User: The only tryptophan in this target, a DUF2508 domain-containing protein from Clostridiaceae, lies in a mostly helical binding site. How does this 93-residue minibinder meet that site?

Target: MDRRLILDVVFEKIQYTNEQKEIMYAIEDAKEEWDSANSMFQLVKDPQLIDYAIHKENAAKSKYLFYLAKAKELGICMNLGYTIEKG

Starting binder: DALERLFRDTYQEMVRIVRDLRREQPGLSSAEVKAALRGKRDRIFRRAADQIRAIVAADPGGSPATKPAIIRYAMQQVINSEDELEALIDFSQ

Co-folded model of the target and the binder:
């Protein structure tokens, strides 16, 4: 399911500041970048390209965690579709 | 895929630990829940590492040069999932 579309529905029902919305979109974009970097690993067989994929994923992880920390500072509610139970 | 199943099972074990702590000790702060999870992390990670090595060793298609990189990648996925769970604990009840 497209996480940005889920956010659009949430924003129709719950008022957030523009800064909060930007952070929430940034979280979803960073998570999509992370998932994309993970998927690319399956396409490479060269050990050096595997190491590159690891570094790319770690950068995406750092970006995602940074925006989660910003969301915490802003008091943003947890109902962003980031359930602990994601599988 | 055995690795994907391992990643899912390992993450769900950590989620279960968090859920059980919150149910049994509802007064714990997010910081205390994270500390309790970290107390179990070394055992969880060591078991995951042993399972990853076994899965990779059993794979007939891997080359000697590629297997160590696959093991590092797989272990990084386990580490990343714990990092993510700790961050999400701040947003959950």
């Amino acid at each position: 399911m497209d996480r940005r579309l889920i956010l659009d529905v949430v924003f129709e029902k719950i008022q957030y500041t523009n800064e909060q919305k930007e952070i929430m979109y940034a979280i979803e974009d960073a998570k999509e970048e992370w998932d994309s970097a993970n998927s690319m690993f399956q396409l490479v067989k060269d050990p050096q390209l595997i190491d590159y994929a690891i570094h790319k994923e770690n950068a995406a992880k750092s970006k995602y965690l940074f925006y989660l920390a910003k969301a915490k500072e802003l008091g943003i509610c947890m109902n962003l579709g980031y359930t602990i139970e994601k599988g | 895929d055995a690795l994907e199943r391992l990643f899912r099972d390992t993450y769900q074990e950590m989620v279960r630990i968090v859920r059980d702590l919150r149910r049994e000790q509802p007064g714990l702060s997010s910081a205390e829940v994270k500390a309790a999870l970290r107390g179990k992390r070394d055992r969880i990670f060591r078991r995951a590492a042993d399972q990853i090595r076994a899965i990779v060793a059993a794979d007939p298609g891997g080359s000697p040069a590629t297997k160590p990189a696959i093991i590092r990648y797989a272990m990084q996925q386990v580490i990343n999932s714990e990092d993510e769970l700790e961050a999400l604990i701040d947003f959950s009840q």

Expert: Mainly through its third helix, which runs from the target's Ile50 past that tryptophan, Trp34, to Leu68 and Met78. Its first helix reaches the target's Gln42 and Ile84. All structures and outcomes here come from computation, and no affinity is measured.

User: With that binder as the baseline, what does mutating its alanine 49 to glycine do?

Expert: The mutant scores about level with the baseline, which stays. Neither residue at this second-helix position keeps contact with the target, so the lost methyl group seems to matter little.

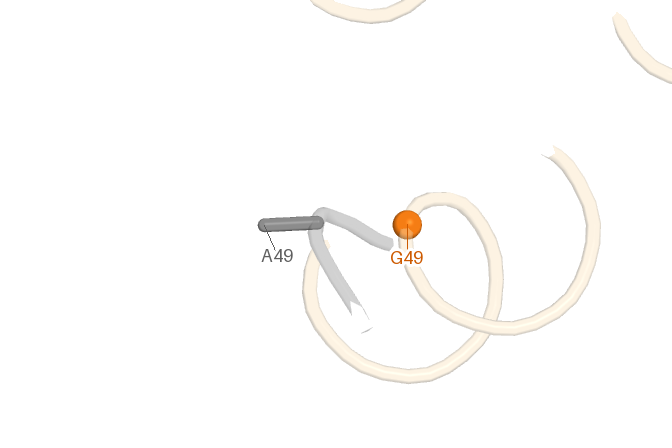
Alanine 49 to glycine, with no target residue near enough to draw; close-ups show old side chains in gray, new ones in orange and target residues in blue. In every panel, a dashed line is a polar contact in that particular model; a bond that most other predictions lack is treated as absent in the text.

User: What about tyrosine 11 to arginine, arginine 19 to leucine and glutamine 77 to arginine together?

Expert: This mutant is predicted to bind more tightly and becomes the baseline. In the first helix, Arg11 hydrogen-bonds to the target's backbone at Lys86, where tyrosine uses Ile84. Leu19 rests against the target's Glu85, replacing a salt bridge. In the third helix, Arg77 lies against the target's Asn38, giving up glutamine's hydrogen bonds to Asn38 and Glu57. This comparison alone cannot divide the credit.

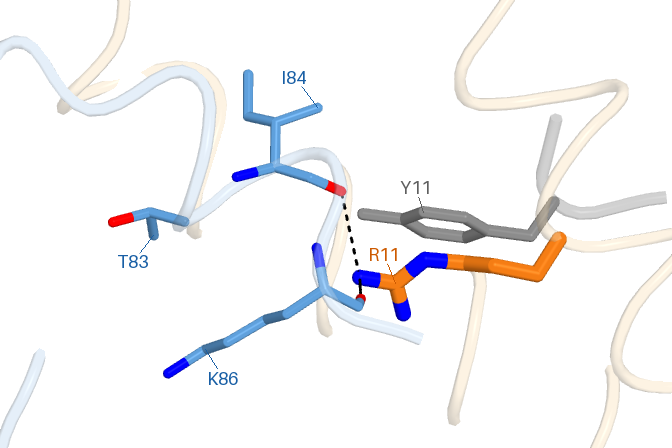
Tyrosine 11 to arginine, beside the target's Thr83, Ile84 and Lys86.

User: Suppose arginine 77 goes back to glutamine.

Expert: Predicted binding is far worse. The contact between Arg77 and the target's Asn38 gives way to a complex too uncertain to interpret. Because this mutation stands alone, it shows that the current baseline depends on that arginine.

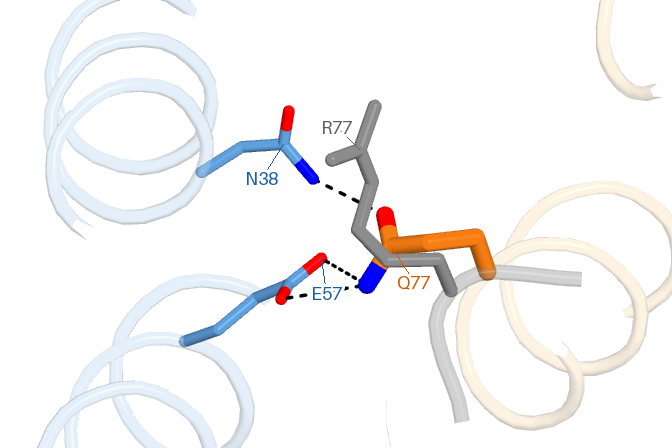
Arginine 77 to glutamine, near the target's Asn38 and Glu57.

User: And arginine 77 to lysine?

Expert: It scores below the baseline, though less severely than glutamine. Lysine hydrogen-bonds to the target's Asn38, and binder Tyr73 gains a bond to the target's Glu57. Positive charge near Glu57 may help, with arginine's broad, flat tip fitting against Asn38 better than lysine's small one.

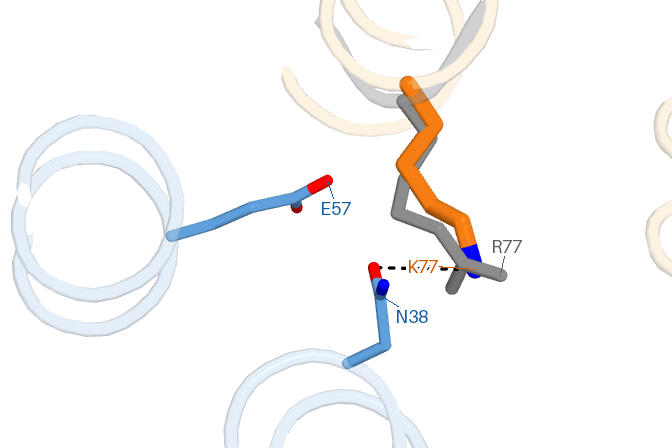
Arginine 77 to lysine, near the target's Asn38 and Glu57.

User: Further along the third helix, how does glutamate 84 to leucine fare?

Expert: The mutant is predicted to bind more weakly. Leucine still touches the target's Trp34 and Tyr64, but loses glutamate's salt bridge to Lys31 and hydrogen bond to Tyr64. Binder Asn80 also leaves Trp34. This aromatic patch apparently suits a residue that can also pair with the neighboring lysine.

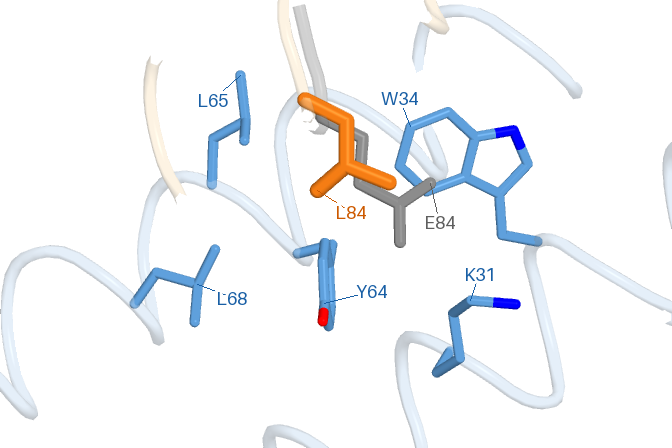
Glutamate 84 to leucine, among the target's Lys31, Trp34, Tyr64, Leu65 and Leu68.

User: At that helix's end, take leucine 88 to isoleucine, phenylalanine 91 to threonine and serine 92 to glutamate.

Expert: Together they score below the baseline. Ile88 loses the target's Leu68 and Ile84, while Glu92 settles against its Cys77 and Leu80. Phe91 spans the target's Leu68, Ala71, Lys72 and Met78, whereas threonine reaches only Met78. Reduced hydrophobic coverage is a plausible cause, though no single mutation is isolated.

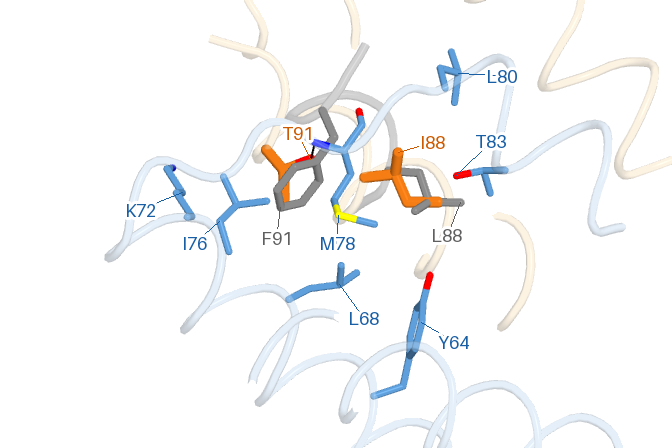
Phenylalanine 91 to threonine and leucine 88 to isoleucine, with target residues including Leu68, Lys72, Met78 and Leu80.

User: What comes of arginine 72 to isoleucine with asparagine 80 to arginine?

Expert: The pair is predicted to bind far worse, and the mutant cannot be placed reliably on the target. In the baseline, Arg72 forms a salt bridge with the target's Asp51, while Asn80 hydrogen-bonds to its Glu57, Asn58 and Lys61. Disturbing either third-helix position could be responsible.

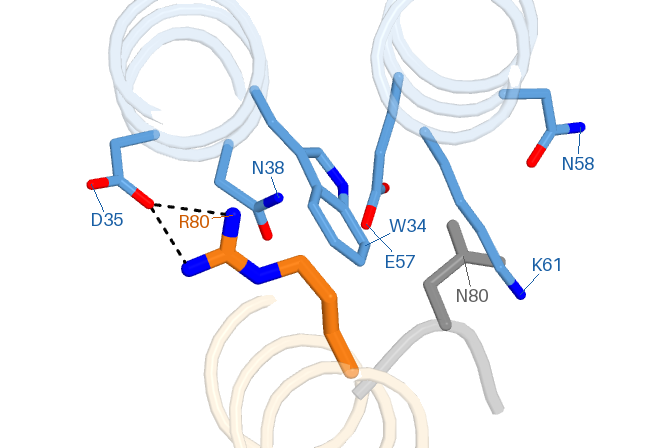
Asparagine 80 to arginine, with target residues including Trp34, Glu57, Asn58 and Lys61.

User: How about leucine 3 to tryptophan, alanine 65 to tryptophan and tyrosine 73 to leucine?

Expert: Weaker binding is predicted. Trp3, in the first helix, meets the target's Phe41, and Trp65, in a loop, only brushes Pro47, as alanine does. Leu73 adds the target's Phe41, Ile50 and Ala53 to tyrosine's contact with Ile54. However, binder Ala69 and Gln76 lose their contacts with the target's Pro47 and Asn58, respectively, so the added packing may come at the expense of the helix's seating.

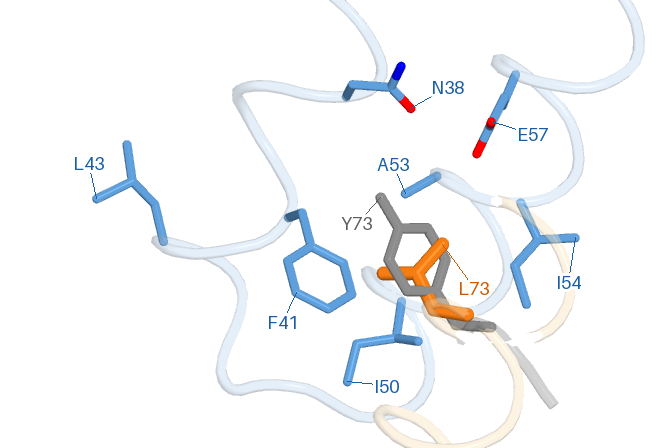
Tyrosine 73 to leucine, with target residues including Phe41, Ile50, Ala53 and Ile54.

User: What happens with arginine 11 to leucine?

Expert: This one scores below the baseline. Arginine's hydrogen bond to the target's Lys86 backbone disappears, and leucine finds no lasting partner. The position seems to need reach and a hydrogen-bond donor, which the original tyrosine also offers.

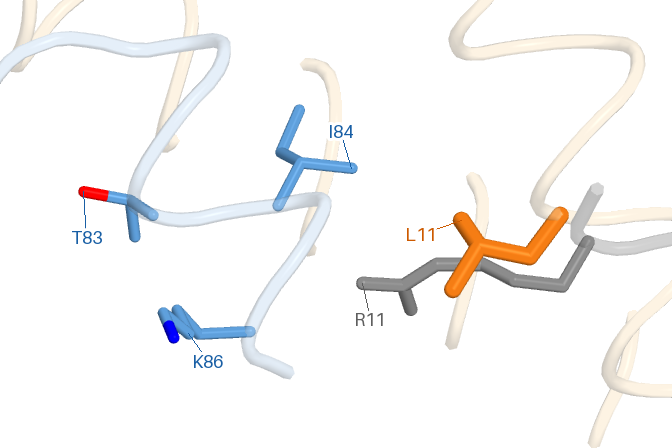
Arginine 11 to leucine, beside the target's Thr83, Ile84 and Lys86.

User: And aspartate 83 to proline, in the third helix?

Expert: The prediction is for weaker binding. The salt bridge to the target's Lys61 is replaced by a faint contact with its Leu65. Proline also lacks the backbone hydrogen that a helix needs, and distortion could explain why binder Asn80 leaves the target's Trp34 and binder Glu84 loses its bond to Tyr64.

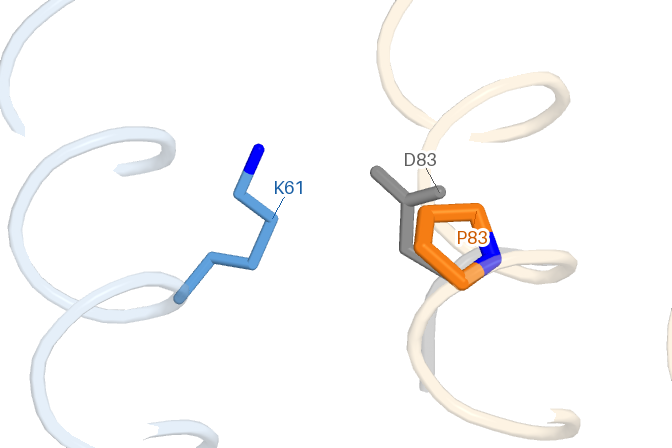
Aspartate 83 to proline, next to the target's Lys61.

User: What of valine 15 to serine with alanine 87 to glycine?

Expert: Predicted binding is essentially unchanged, and the baseline stays. In the first helix, serine keeps little of valine's contact with the target's Ile84, but binder Leu19 now touches that residue, perhaps compensating. In the third, glycine only skims the target's Leu65 and Leu68, much like alanine.

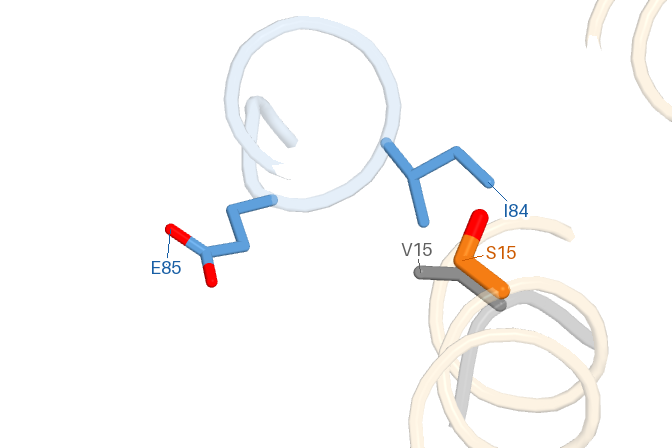
Valine 15 to serine, beside the target's Ile84 and Glu85.

User: How does asparagine 80 to lysine do by itself?

Expert: It scores far below the baseline, with no dependable model of the complex. Asparagine sits against the target's Trp34 and can both donate and accept hydrogen bonds among Glu57, Asn58 and Lys61. Lysine is longer, only donates, and would bring positive charge close to Lys61. The same reasoning could apply to the earlier arginine here.

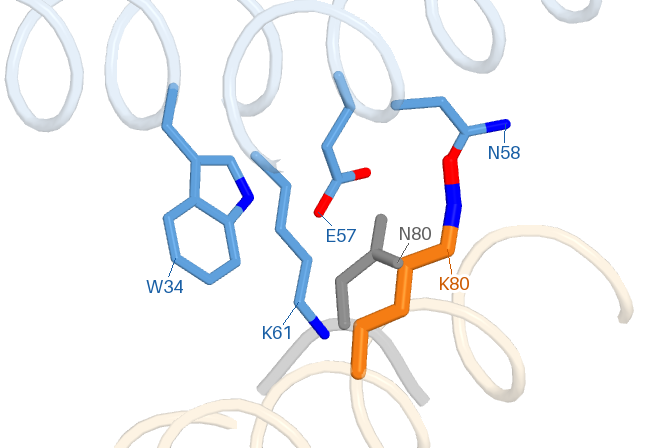
Asparagine 80 to lysine, among the target's Trp34, Glu57, Asn58 and Lys61.

User: Consider aspartate 59 to tryptophan, in the loop, with threonine 66 to histidine, at the start of the third helix.

Expert: The mutant is predicted to bind worse. Trp59 reaches the target's Val44, where aspartate has no steady contact. His66 trades threonine's hydrogen bond to the target's Lys45 backbone for contact with Pro47, which binder Ala69 loses. A small hydroxyl may suit this target loop better, although the tryptophan could share the cost.

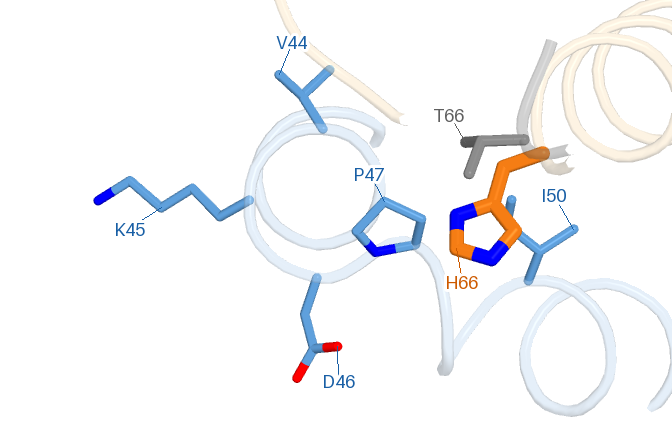
Threonine 66 to histidine, with target residues including Val44, Lys45 and Pro47.

User: What does arginine 72 to phenylalanine give?

Expert: A score below the baseline. The ring leans on the target's Ile54, but the salt bridge to Asp51 is gone, and binder Ala69 and Gln76 again lose contacts. Hydrophobic packing apparently does not replace the charge pair.

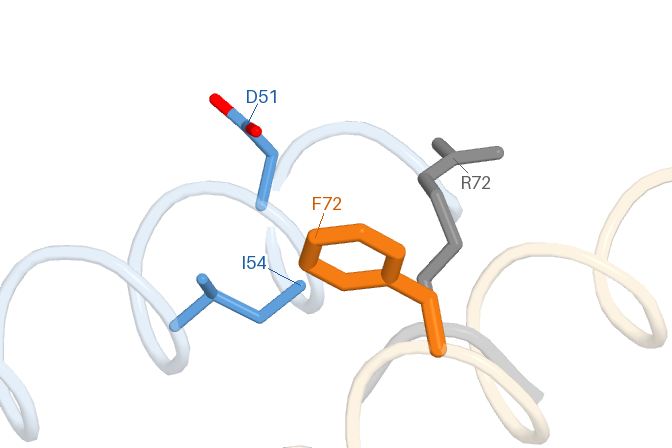
Arginine 72 to phenylalanine, beside the target's Asp51 and Ile54.

User: And glycine 62 to alanine, alanine 65 to tyrosine and isoleucine 70 to tyrosine?

Expert: These are predicted to bind more weakly as a set. Loop residues Ala62 and Tyr65 make no stable target contact. In the third helix, Ile70 only grazes the target's Ile50, whereas tyrosine presses against Phe41 and Ile50 and hydrogen-bonds to the Val44 backbone. Binder Ala69 and Gln76 lose contacts here too, so added bulk may shift the helix, though the loop mutations could also matter.

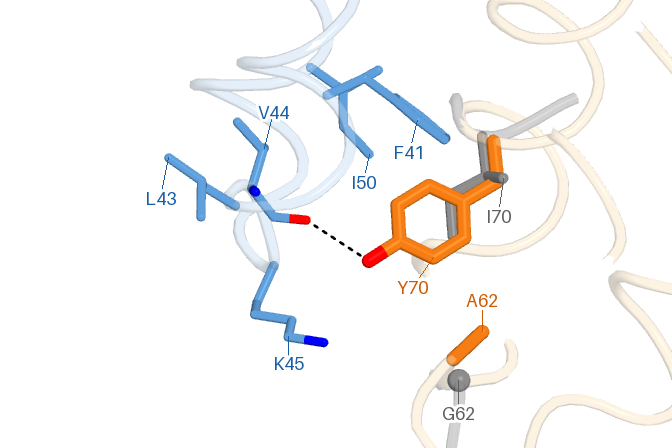
Isoleucine 70 to tyrosine and glycine 62 to alanine, with target residues including Phe41, Val44 and Ile50.

User: What about alanine 65 to proline with arginine 72 to methionine?

Expert: The combination scores below the baseline. Proline keeps alanine's light touch on the target's Pro47. Methionine is long and flexible like arginine, but uncharged, so it drops the salt bridge to the target's Asp51 and just brushes Ile54. That fits the phenylalanine result, without ruling out an effect of proline.

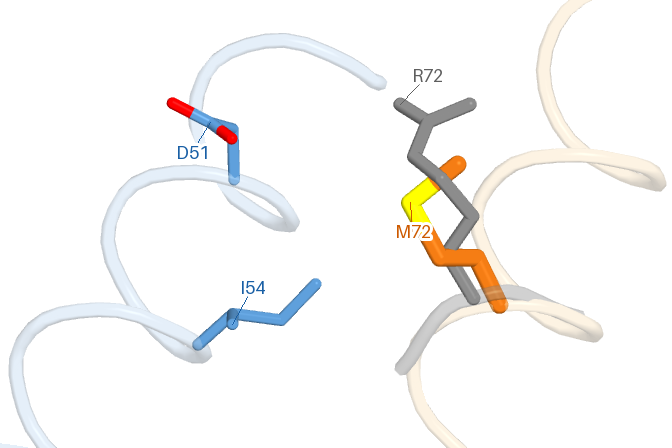
Arginine 72 to methionine, beside the target's Asp51 and Ile54.

User: In the first helix, how does arginine 22 to alanine fare?

Expert: It is predicted to bind better and becomes the baseline. Arginine has no steady target contact, and alanine only grazes the target's Leu80. Binder Asp90 gains a backbone hydrogen bond with the target's Lys72. Bonds from binder Glu4 to Gln42 and Tyr73 to Asn38 also appear, but they appear in lower-scoring mutants too. The contacts do not clearly explain the gain.

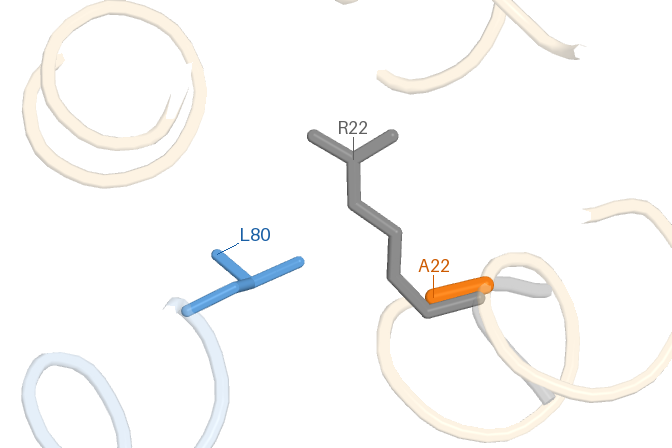
Arginine 22 to alanine, near the target's Leu80.

User: And isoleucine 70 to threonine with alanine 87 to glycine?

Expert: This mutant scores above the baseline and replaces it. Thr70 touches the target's Phe41, as isoleucine does in this baseline, and Gly87 still skims Leu65 and Leu68. Binder Gln76 gains a hydrogen bond to the target's Asn58, and Asp83 nestles against Lys61, while Glu84 and Ser92 lose bonds to Tyr64 and Thr83, respectively. Smaller side chains may let the helix settle differently, but neither mutation is tested alone.

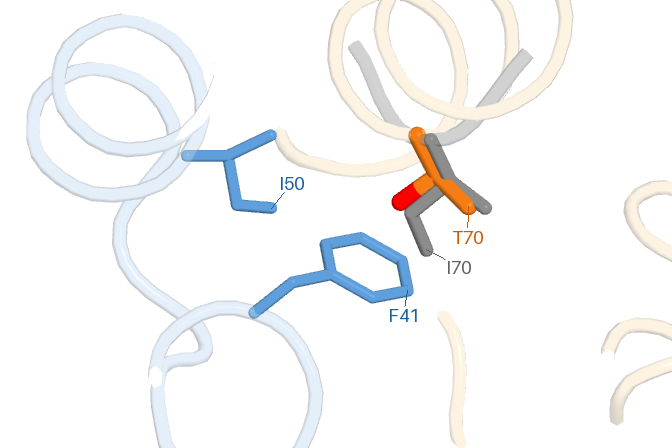
Isoleucine 70 to threonine, beside the target's Phe41 and Ile50.

User: Which design is best overall?

Expert: That latest baseline, which scores far above the start and has a confidently predicted interface. It carries Arg11, Leu19, Ala22, Thr70, Arg77 and Gly87.

Final binder: DALERLFRDTRQEMVRIVLDLAREQPGLSSAEVKAALRGKRDRIFRRAADQIRAIVAADPGGSPATKPATIRYAMQRVINSEDELEGLIDFSQ

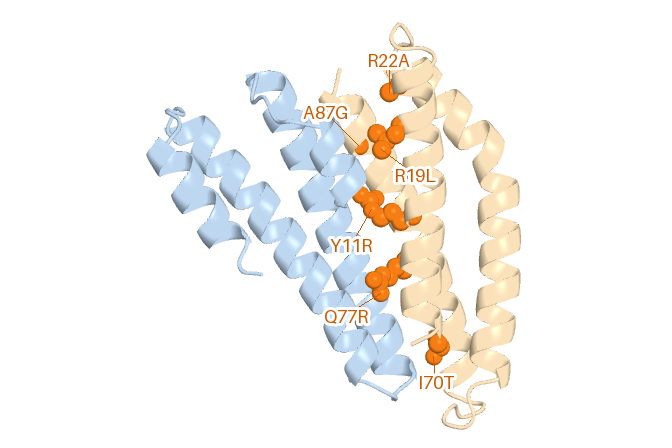
The final complex, with the target in pale blue, the binder in pale orange and side chains that differ from the start as orange spheres.

User: So what does this target want from a binder?

Expert: The predictions favor a third helix with well-matched polar side chains. Binder position 72 wants arginine for the target's Asp51, and 77 wants arginine against Asn38. Position 80 wants asparagine among the target's Glu57, Asn58 and Lys61, while 83 and 84 want acidic residues for Lys61 and Lys31.

Around these, the best design keeps Leu88 and Phe91 on the target's hydrophobic patch near Leu68 and Met78, Tyr73 against Phe41 and Ile54, and compact threonines at 66 and 70. In the first helix, the predictions favor a long hydrogen-bond donor at 11 and alanine over arginine at 22.

They disfavor long, positive residues at 80, proline at 83 and hydrophobic replacements for the salt bridges at 72 and 84. Combinations that add bulky rings around the loop and the start of the third helix also score lower, even when they make new contacts.